Shaping a nanobody against acyl carrier protein

The starting design was a 115-residue nanobody that sat against a largely helical face of acyl carrier protein, holding it mainly through the CDR2 and CDR3 loops. All structures and binding outcomes described here were computed, not measured.

Target sequence: MSDVAKRVKEIIAEQLGVDEAQAVSEASFMDDLGADSLDTVELVMALEEEFDIEIPDEDAEKIQTVQDAIDYITEHT

Starting nanobody: QLQLVESGGGLVQAGGSMRLSCAASRNIGAYLIGWHRQAPGKQRELVAKILRELTGYADSVKGRFTISRDNTKNTVYLQMNSLKVEDTAVYYCAAYLSYRSPSYWGQGTQVTVSS

Folding the sequences together gives this model.
């Protein structure tokens, strides 16, 4: 598992209050990990702060699964 | 130092509408802004957040409350529709410098919903 992938999964698990084992690549934040829309806004900010990037709103709306987040961060770091 | 001032609270009948304002002393475009509320005898709870134009809501208010911002006025709004008695609370706005916790709070504005 890449360092980016590991760190992204840690952040998701922390923010959503789930075990890292539940944060599998295909898991949807809302459908599989129990996130509500408050959680998803907070997760976007957490990713921005941890990786020192800005995620435009149109891109943030496309980040719906663990893999989406990993792909986005990998592409922009 | 950022200062936040809530306004717009008051008395409203159940089923009614009210708009709260959170005026900031300076530009808040980079902040995550949240509305919280505290009902008598309860802990303060988060009801809505906005990060730029991304919005999120607690389940108890989803579909009834809308958070928005006017960047030209450094102001964030909470439009509250279909109000219920259980929405009675002091409403606070908060600004987050970090995703981990709010850094600044307003003084609060009372909302009372009567039947």
């Amino acid at each position: 598992m890449s360092d980016v992938a590991k760190r992204v999964k840690e952040i998701i698990a922390e923010q959503l209050g789930v075990d890292e084992a539940q944060a599998v690549s295909e898991a949807s934040f809302m459908d599989d990990l129990g996130a509500d829309s408050l959680d998803t806004v907070e997760l976007v900010m957490a990713l921005e702060e941890e990786f020192d990037i800005e995620i435009p709103d149109e891109d943030a709306e496309k980040i719906q699964t663990v893999q989406d987040a990993i792909d986005y961060i990998t592409e922009h770091t | 130092q950022l200062q936040l001032v809530e306004s717009g609270g008051g008395l409203v009948q159940a089923g009614g509408s009210m708009r709260l304002s959170c005026a900031a002393s300076r530009n808040i475009g980079a902040y995550l802004i949240g509305w919280h509320r505290q009902a008598p005898g309860k802990q303060r709870e988060l009801v809505a957040k906005i990060l730029r134009e991304l919005t999120g809501y607690a389940d108890s208010v989803k579909g009834r409350f809308t958070i928005s911002r006017d960047n030209t006025k450094n102001t964030v709004y909470l439009q509250m529709n279909s109000l219920k008695v259980e929405d009675t609370a002091v409403y606070y706005c908060a600004a987050y410098l970090s995703y981990r916790s709010p850094s600044y709070w307003g003084q609060g504005t009372q909302v009372t919903v009567s039947s």

Residues are numbered sequentially along each chain, without an antibody scheme. The target offered a hydrophobic patch bordered by acidic side chains. Binder Leu32, Leu51 and Tyr99 gathered around target Met45, while framework Leu46 rested against target Leu38. At the border, binder Lys49, Arg52 and Arg100 formed salt bridges.

The first candidate changed tyrosine 99 to glycine in CDR3, which was predicted to hurt binding. The tyrosine had lain against target Gln15, Met45, Ala46 and Glu49 and hydrogen-bonded to Glu50. With glycine, the binder could not be placed reliably, plausibly because the mutation removed that packing and loosened the loop. The starting sequence remained the working design.

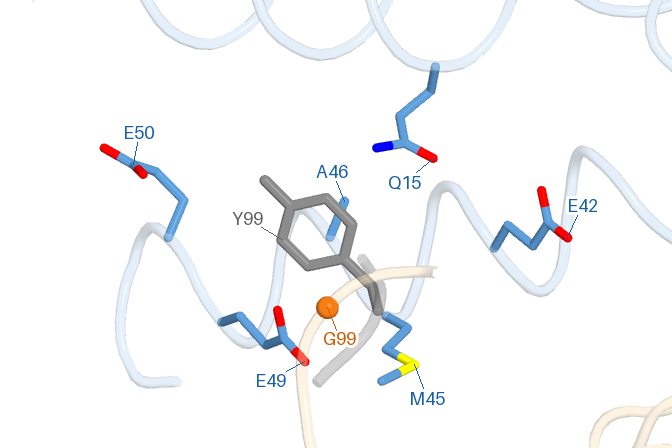
Tyrosine 99 to glycine, with the old side chain gray, the new residue orange, and target residues including Gln15, Met45 and Glu50 blue. These views use one predicted model apiece and draw its polar contacts as dashes; a bond that most other predictions lack is treated as absent in the text.

For the binder carrying leucine 97 to glutamate and tyrosine 99 to valine, both in CDR3, predicted association was favored over the working design. Valine gave up target Gln15 and Glu50 but nestled against Glu42, Met45 and Ala46, keeping the backbone hydrogen bond to Glu49. Binder Glu97 only grazed the target. A compact hydrophobe may suit this helical surface, although neither mutation was tested alone. Both were carried forward.

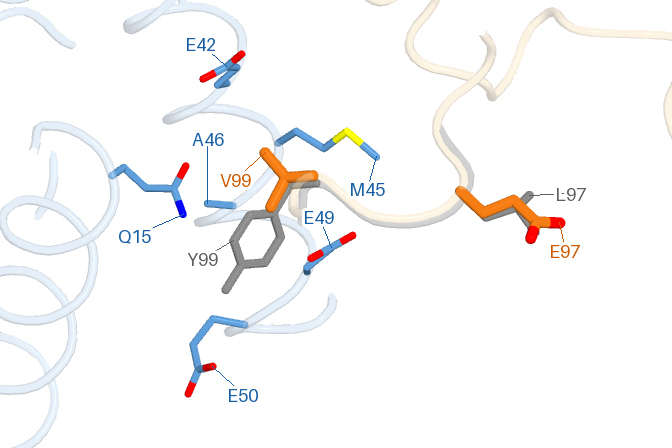
Leucine 97 to glutamate and tyrosine 99 to valine, near target Glu42, Met45, Ala46 and Glu49.

With valine 99 changed to arginine, predicted affinity went down. Valine's fit against target Met45 and Ala46 gave way to an uncertain binding arrangement. Despite the acids nearby, this spot appeared to prefer nonpolar packing to a long, charged side chain, and valine stayed.

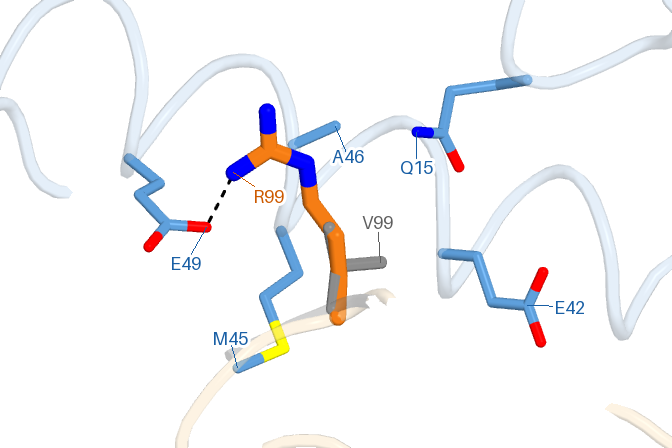
Valine 99 to arginine, near target Glu42, Met45, Ala46 and Glu49.

Next came leucine 54 to tryptophan in CDR2; relative to the working design, modelled binding deteriorated sharply. Leucine had leaned on target Val41 and Val44, and the mutant found no dependable placement. The indole ring was probably too bulky for that space, and leucine was retained.

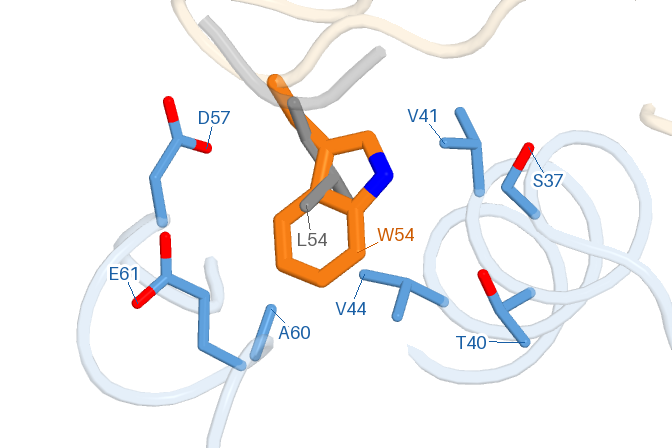
Leucine 54 to tryptophan, near target Val41, Val44, Asp57 and Ala60.

Lysine 49 to aspartate in CDR2, together with serine 98 to arginine in CDR3, moved predicted binding upward. Aspartate touched target Leu38 and Val41, but replaced a salt bridge to Glu42 with a close approach of like charges. Arginine lost serine's hydrogen bond to target Glu49 and only skimmed the surface. These contacts did not explain the gain. Both mutations entered the working design.

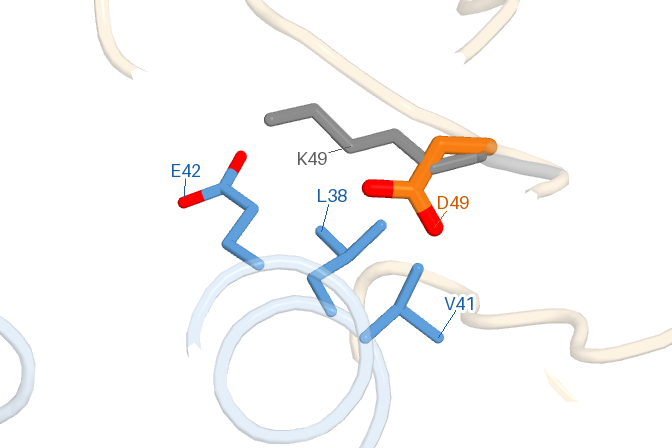
Lysine 49 to aspartate, near target Leu38, Val41 and Glu42.

Changing tyrosine 96 to lysine in CDR3 was predicted to help binding. Tyrosine had brushed target Met45, and lysine brushed both Met45 and Glu42, while binder Val99 regained a backbone hydrogen bond to target Glu49. With so little direct contact, the benefit may have come from placing positive charge near an acidic surface. The lysine was kept.

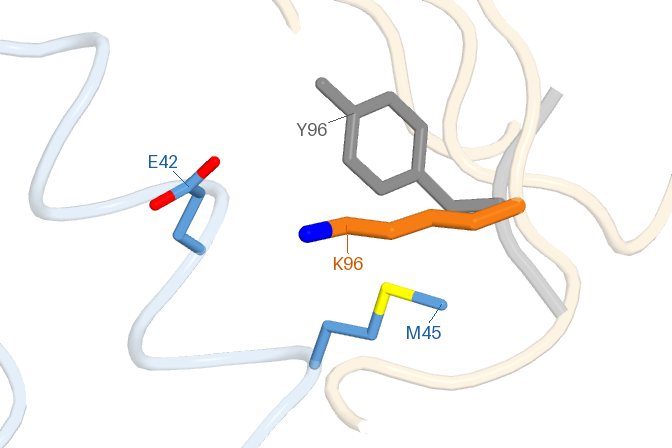
Tyrosine 96 to lysine, near target Glu42 and Met45.

For the candidate combining arginine 52 to tryptophan in CDR2 with valine 99 to glutamine, computed association was strongly disfavored. Arginine had formed salt bridges with target Glu48 and Asp57 and a hydrogen bond to the backbone of Ile55. Tryptophan could not supply that charge, and glutamine put a polar group where valine had covered target Met45 and Ala46. No credible complex emerged, and either mutation could have been responsible. Neither was kept.

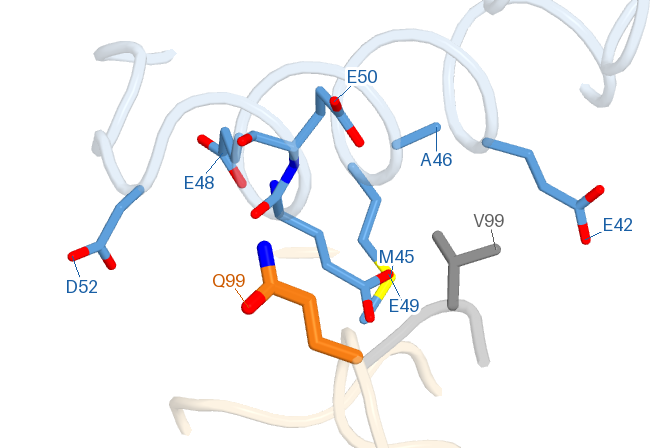
Valine 99 to glutamine, laid onto the earlier design's pose near target Met45, Ala46 and Glu49.

Under leucine 32 to tyrosine in CDR1 and tyrosine 57 to phenylalanine in CDR2, predicted affinity held about steady. The new tyrosine reached target Val41 and Glu42 as well as Met45. Phenylalanine preserved the hydrogen bond to target Ser37, which used the binder's backbone and needed no ring hydroxyl. The broader contact brought no evident net benefit, and the working design stood.

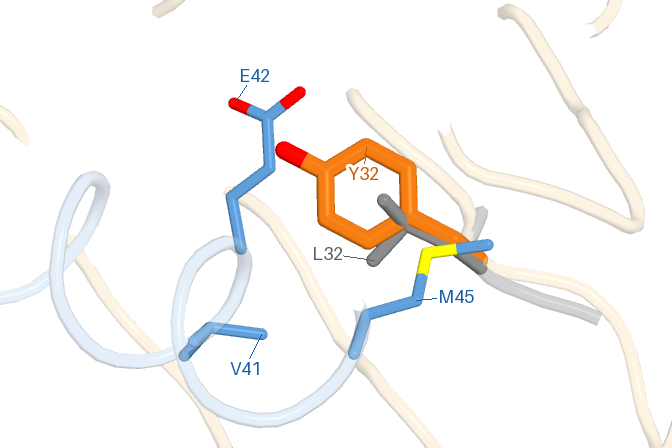
Leucine 32 to tyrosine, near target Val41, Glu42 and Met45.

The next candidate paired glycine 56 to arginine in CDR2 with arginine 100 to glycine in CDR3; modelled binding deteriorated greatly. Binder Gly56 had sat close to target Ser37, Leu38 and Val41, perhaps leaving no room for a large side chain. The other mutation removed a salt bridge to target Glu14. The binder's position became uncertain, the two effects could not be separated, and both mutations were dropped.

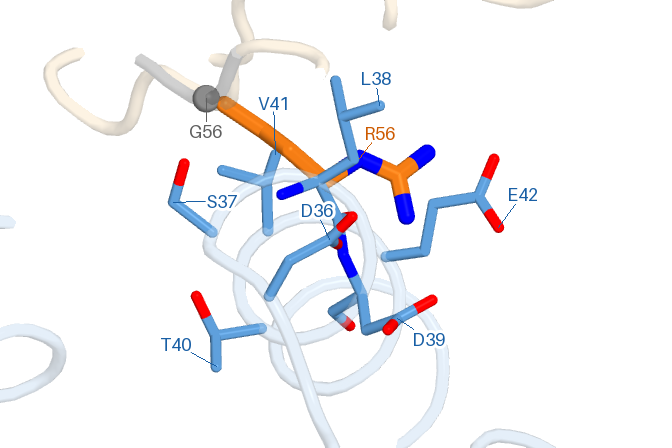
Glycine 56 to arginine, laid onto the earlier design's pose near target Ser37, Leu38 and Val41.

Arginine 52 to serine with leucine 54 to aspartate sent predicted binding steeply downward. Serine was too short, and lacked the charge, to replace arginine's links to target Glu48, Ile55 and Asp57. Aspartate introduced an acid where leucine had met target Val44, Asp57 and Ala60. Lost attraction and added repulsion may both have contributed to the absence of a well-defined complex. The candidate was set aside.

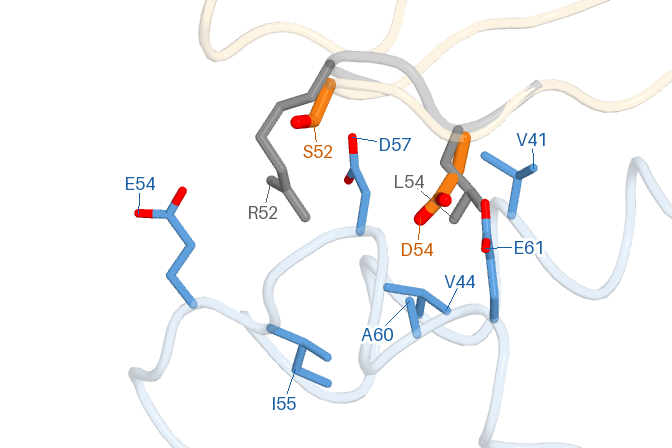
Arginine 52 to serine and leucine 54 to aspartate, laid onto the earlier design's pose near target Val44, Ile55, Asp57 and Ala60.

Alanine 30 to threonine in CDR1, made alongside aspartate 49 to arginine, was predicted to help binding. Arginine kept aspartate's contacts with target Leu38 and Val41, hydrogen-bonded to the Leu38 backbone, and lay against Glu42 in a salt bridge. Binder Leu32 also gained contact with target Glu42, whereas the threonine only just reached Met45. The contacts suggested arginine as the larger contributor, though the pairing left that unproven. Both were adopted.

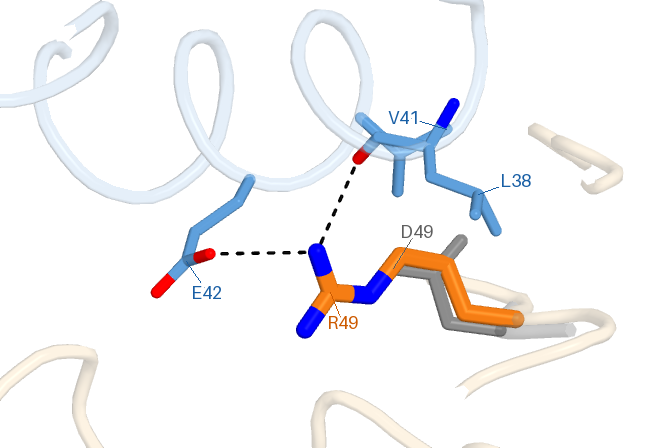
Aspartate 49 to arginine, near target Leu38, Val41 and Glu42.

For the binder carrying arginine 52 to leucine and glutamate 97 to arginine, expected association was heavily disfavored relative to the working design. Leucine could not reproduce the polar links to target Glu48, Ile55 and Asp57, and no trustworthy arrangement was found. A new arginine at binder position 97, previously on the fringe of target Met45 and Glu49, evidently offered no rescue. The pair was discarded.

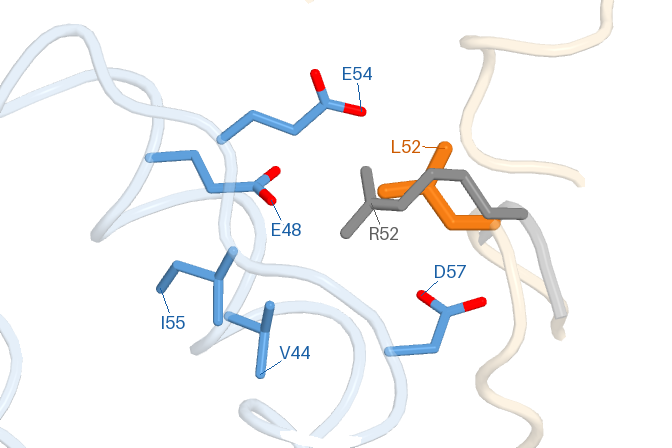
Arginine 52 to leucine, laid onto the earlier design's pose near target Glu48, Ile55 and Asp57.

Under leucine 32 to phenylalanine alone, predicted affinity fell a long way. The ring kept target Met45 but lost Glu42, and binder Arg49 lost its hold on target Leu38 and its packing against Glu42. New contacts, including a salt bridge from binder Arg52 to target Glu54, did not compensate. Tyrosine had been tolerated here when binder position 49 was aspartate, so the difficulty may have been fitting a rigid ring alongside the arginine. Leucine stayed.

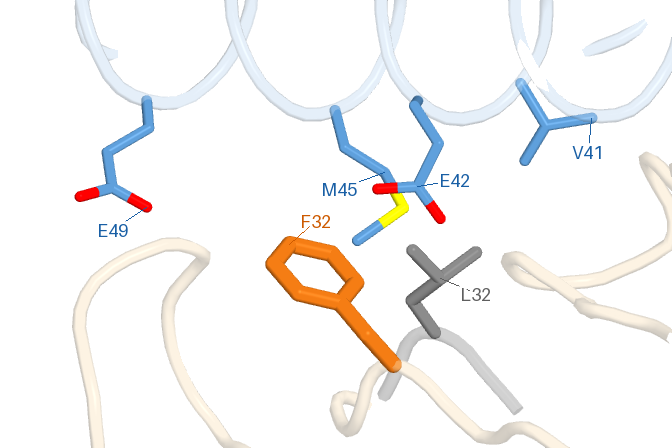
Leucine 32 to phenylalanine, near target Val41, Glu42 and Met45.

Threonine 30 to serine and arginine 49 to lysine followed; relative to the working design, computed binding deteriorated. Lysine retained contact with target Leu38 and the salt bridge to Glu42, but lost the backbone hydrogen bond and the packing against Val41 and Glu42. Serine made no lasting contact. Arginine thus seemed to offer more than charge, although serine's share was unknown. Neither mutation was retained.

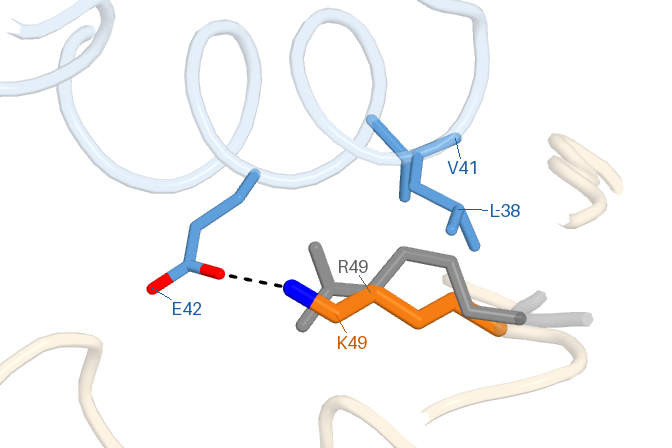
Arginine 49 to lysine, near target Leu38, Val41 and Glu42.

For leucine 51 to isoleucine with leucine 54 to phenylalanine, both in CDR2, the predicted direction of binding was sharply downward. The binder shifted, so that phenylalanine met target Leu38 instead of Val41, Val44 and Ala60, and isoleucine touched Leu38 and Glu42 besides Met45. New salt bridges formed, but binder Leu46 left target Leu38, and binder Arg49 lost its backbone hydrogen bond there. Shape apparently mattered as well as hydrophobicity, and both leucines remained.

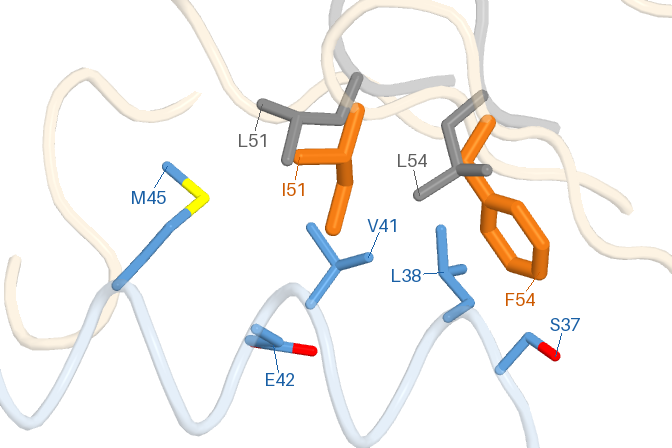
Leucine 51 to isoleucine and leucine 54 to phenylalanine, with the old binder laid onto the new pose near target Leu38, Val41, Glu42 and Met45.

Leucine 32 to methionine, with alanine 58 to valine in CDR2, made little difference to predicted binding. Methionine added target Val41 to leucine's contacts, valine stayed at the edge of Leu38, and binder Arg52 gained a salt bridge to target Glu54. The flexible methionine seemed to be accommodated, but the working design was left as it was.

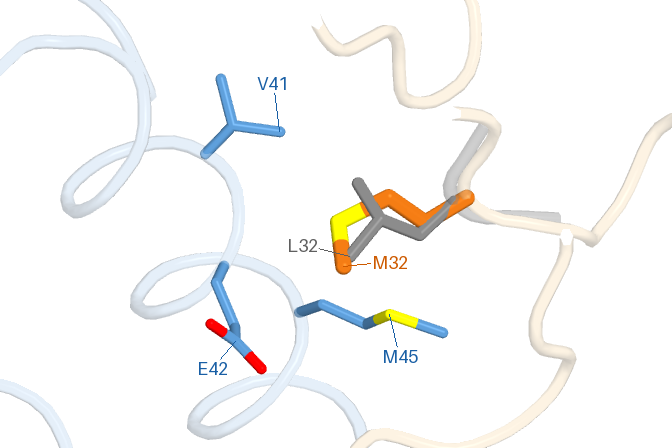
Leucine 32 to methionine, near target Val41, Glu42 and Met45.

For the candidate with leucine 51 to asparagine and threonine 55 to glycine in CDR2, modelled association was strongly disfavored. Asparagine still touched target Met45 and added a hydrogen bond to Glu48, while glycine lost a glancing contact with Ser37. Despite some gains nearby, binder Arg49 and Arg52 both lost their hydrogen bonds to the target backbone. Greater polarity or flexibility may have unsettled the loop, and the pair was rejected.

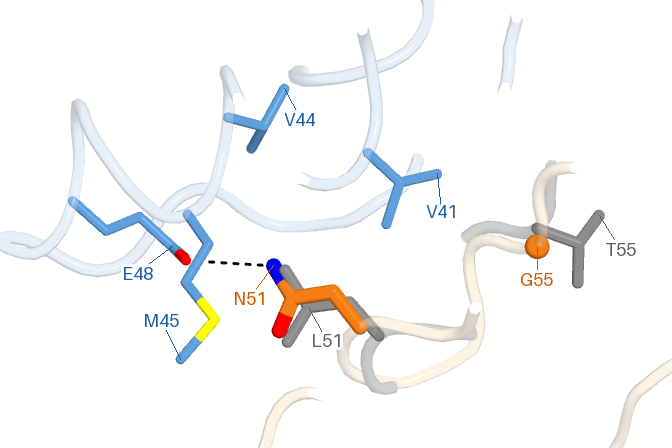
Leucine 51 to asparagine and threonine 55 to glycine, near target Val41, Met45 and Glu48.

Under glycine 56 to methionine and alanine 58 to isoleucine, predicted affinity dropped steeply. Both small residues had lightly touched target Leu38, with glycine also near Ser37 and Val41. Enlarging them left the binder without a reliable placement, possibly by crowding that end of the target helix. Neither mutation was carried forward.

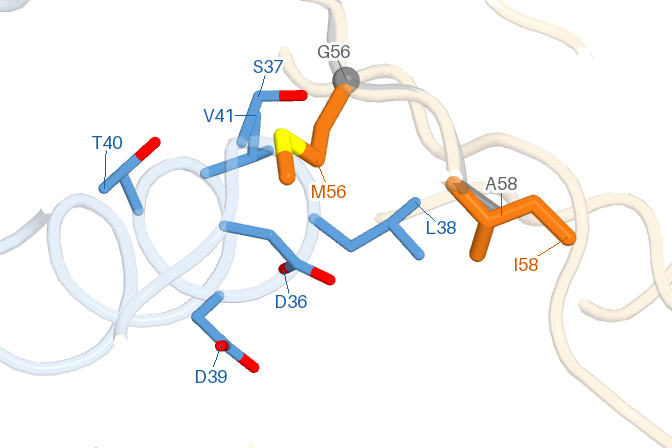
Glycine 56 to methionine and alanine 58 to isoleucine, laid onto the earlier design's pose near target Ser37, Leu38 and Val41.

The best design overall combined alanine 30 to threonine, lysine 49 to arginine, tyrosine 96 to lysine, leucine 97 to glutamate, serine 98 to arginine and tyrosine 99 to valine. It was predicted to bind far better than the start, with a confidently modelled interface.

Final nanobody: QLQLVESGGGLVQAGGSMRLSCAASRNIGTYLIGWHRQAPGKQRELVARILRELTGYADSVKGRFTISRDNTKNTVYLQMNSLKVEDTAVYYCAAKERVRSPSYWGQGTQVTVSS

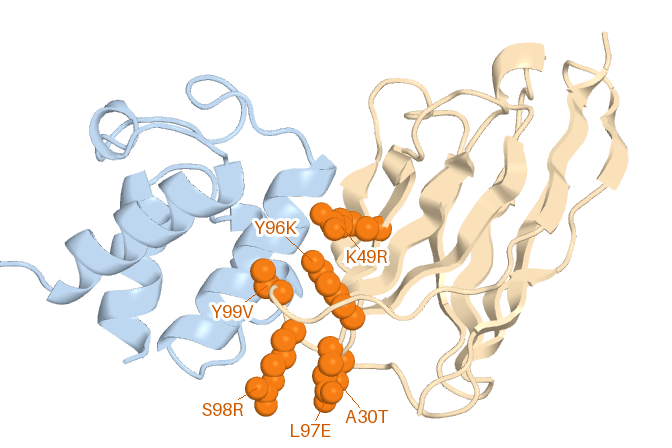
The whole final complex, with the target pale blue, the binder pale orange, and side chains that differ from the start as orange spheres.

The predictions favored a binder that covered the target's hydrophobic patch with moderately sized aliphatic side chains. Binder Leu32, Leu51 and Val99 surrounded target Met45, binder Leu46 met target Leu38, and binder Leu54 fitted against target Val41, Val44 and Ala60. Around this core, they favored well-placed positive charges: binder Arg49 and Lys96 paired with target Glu42, and binder Arg52 with target Glu48 and Asp57. Both arginines also hydrogen-bonded to the target backbone, and the binder's own backbone at positions 53, 57 and 99 supplied further hydrogen bonds.

On the binder, the predictions argued against glycine or arginine at position 99, aromatic bulk at 54, and phenylalanine at 32 alongside Arg49. Less directly, paired mutations cautioned against replacing Arg52 or Leu51, putting polar residues at 54 or 99, and enlarging Gly56. Added contacts were not enough when they came at the expense of the arginines' hold on the target.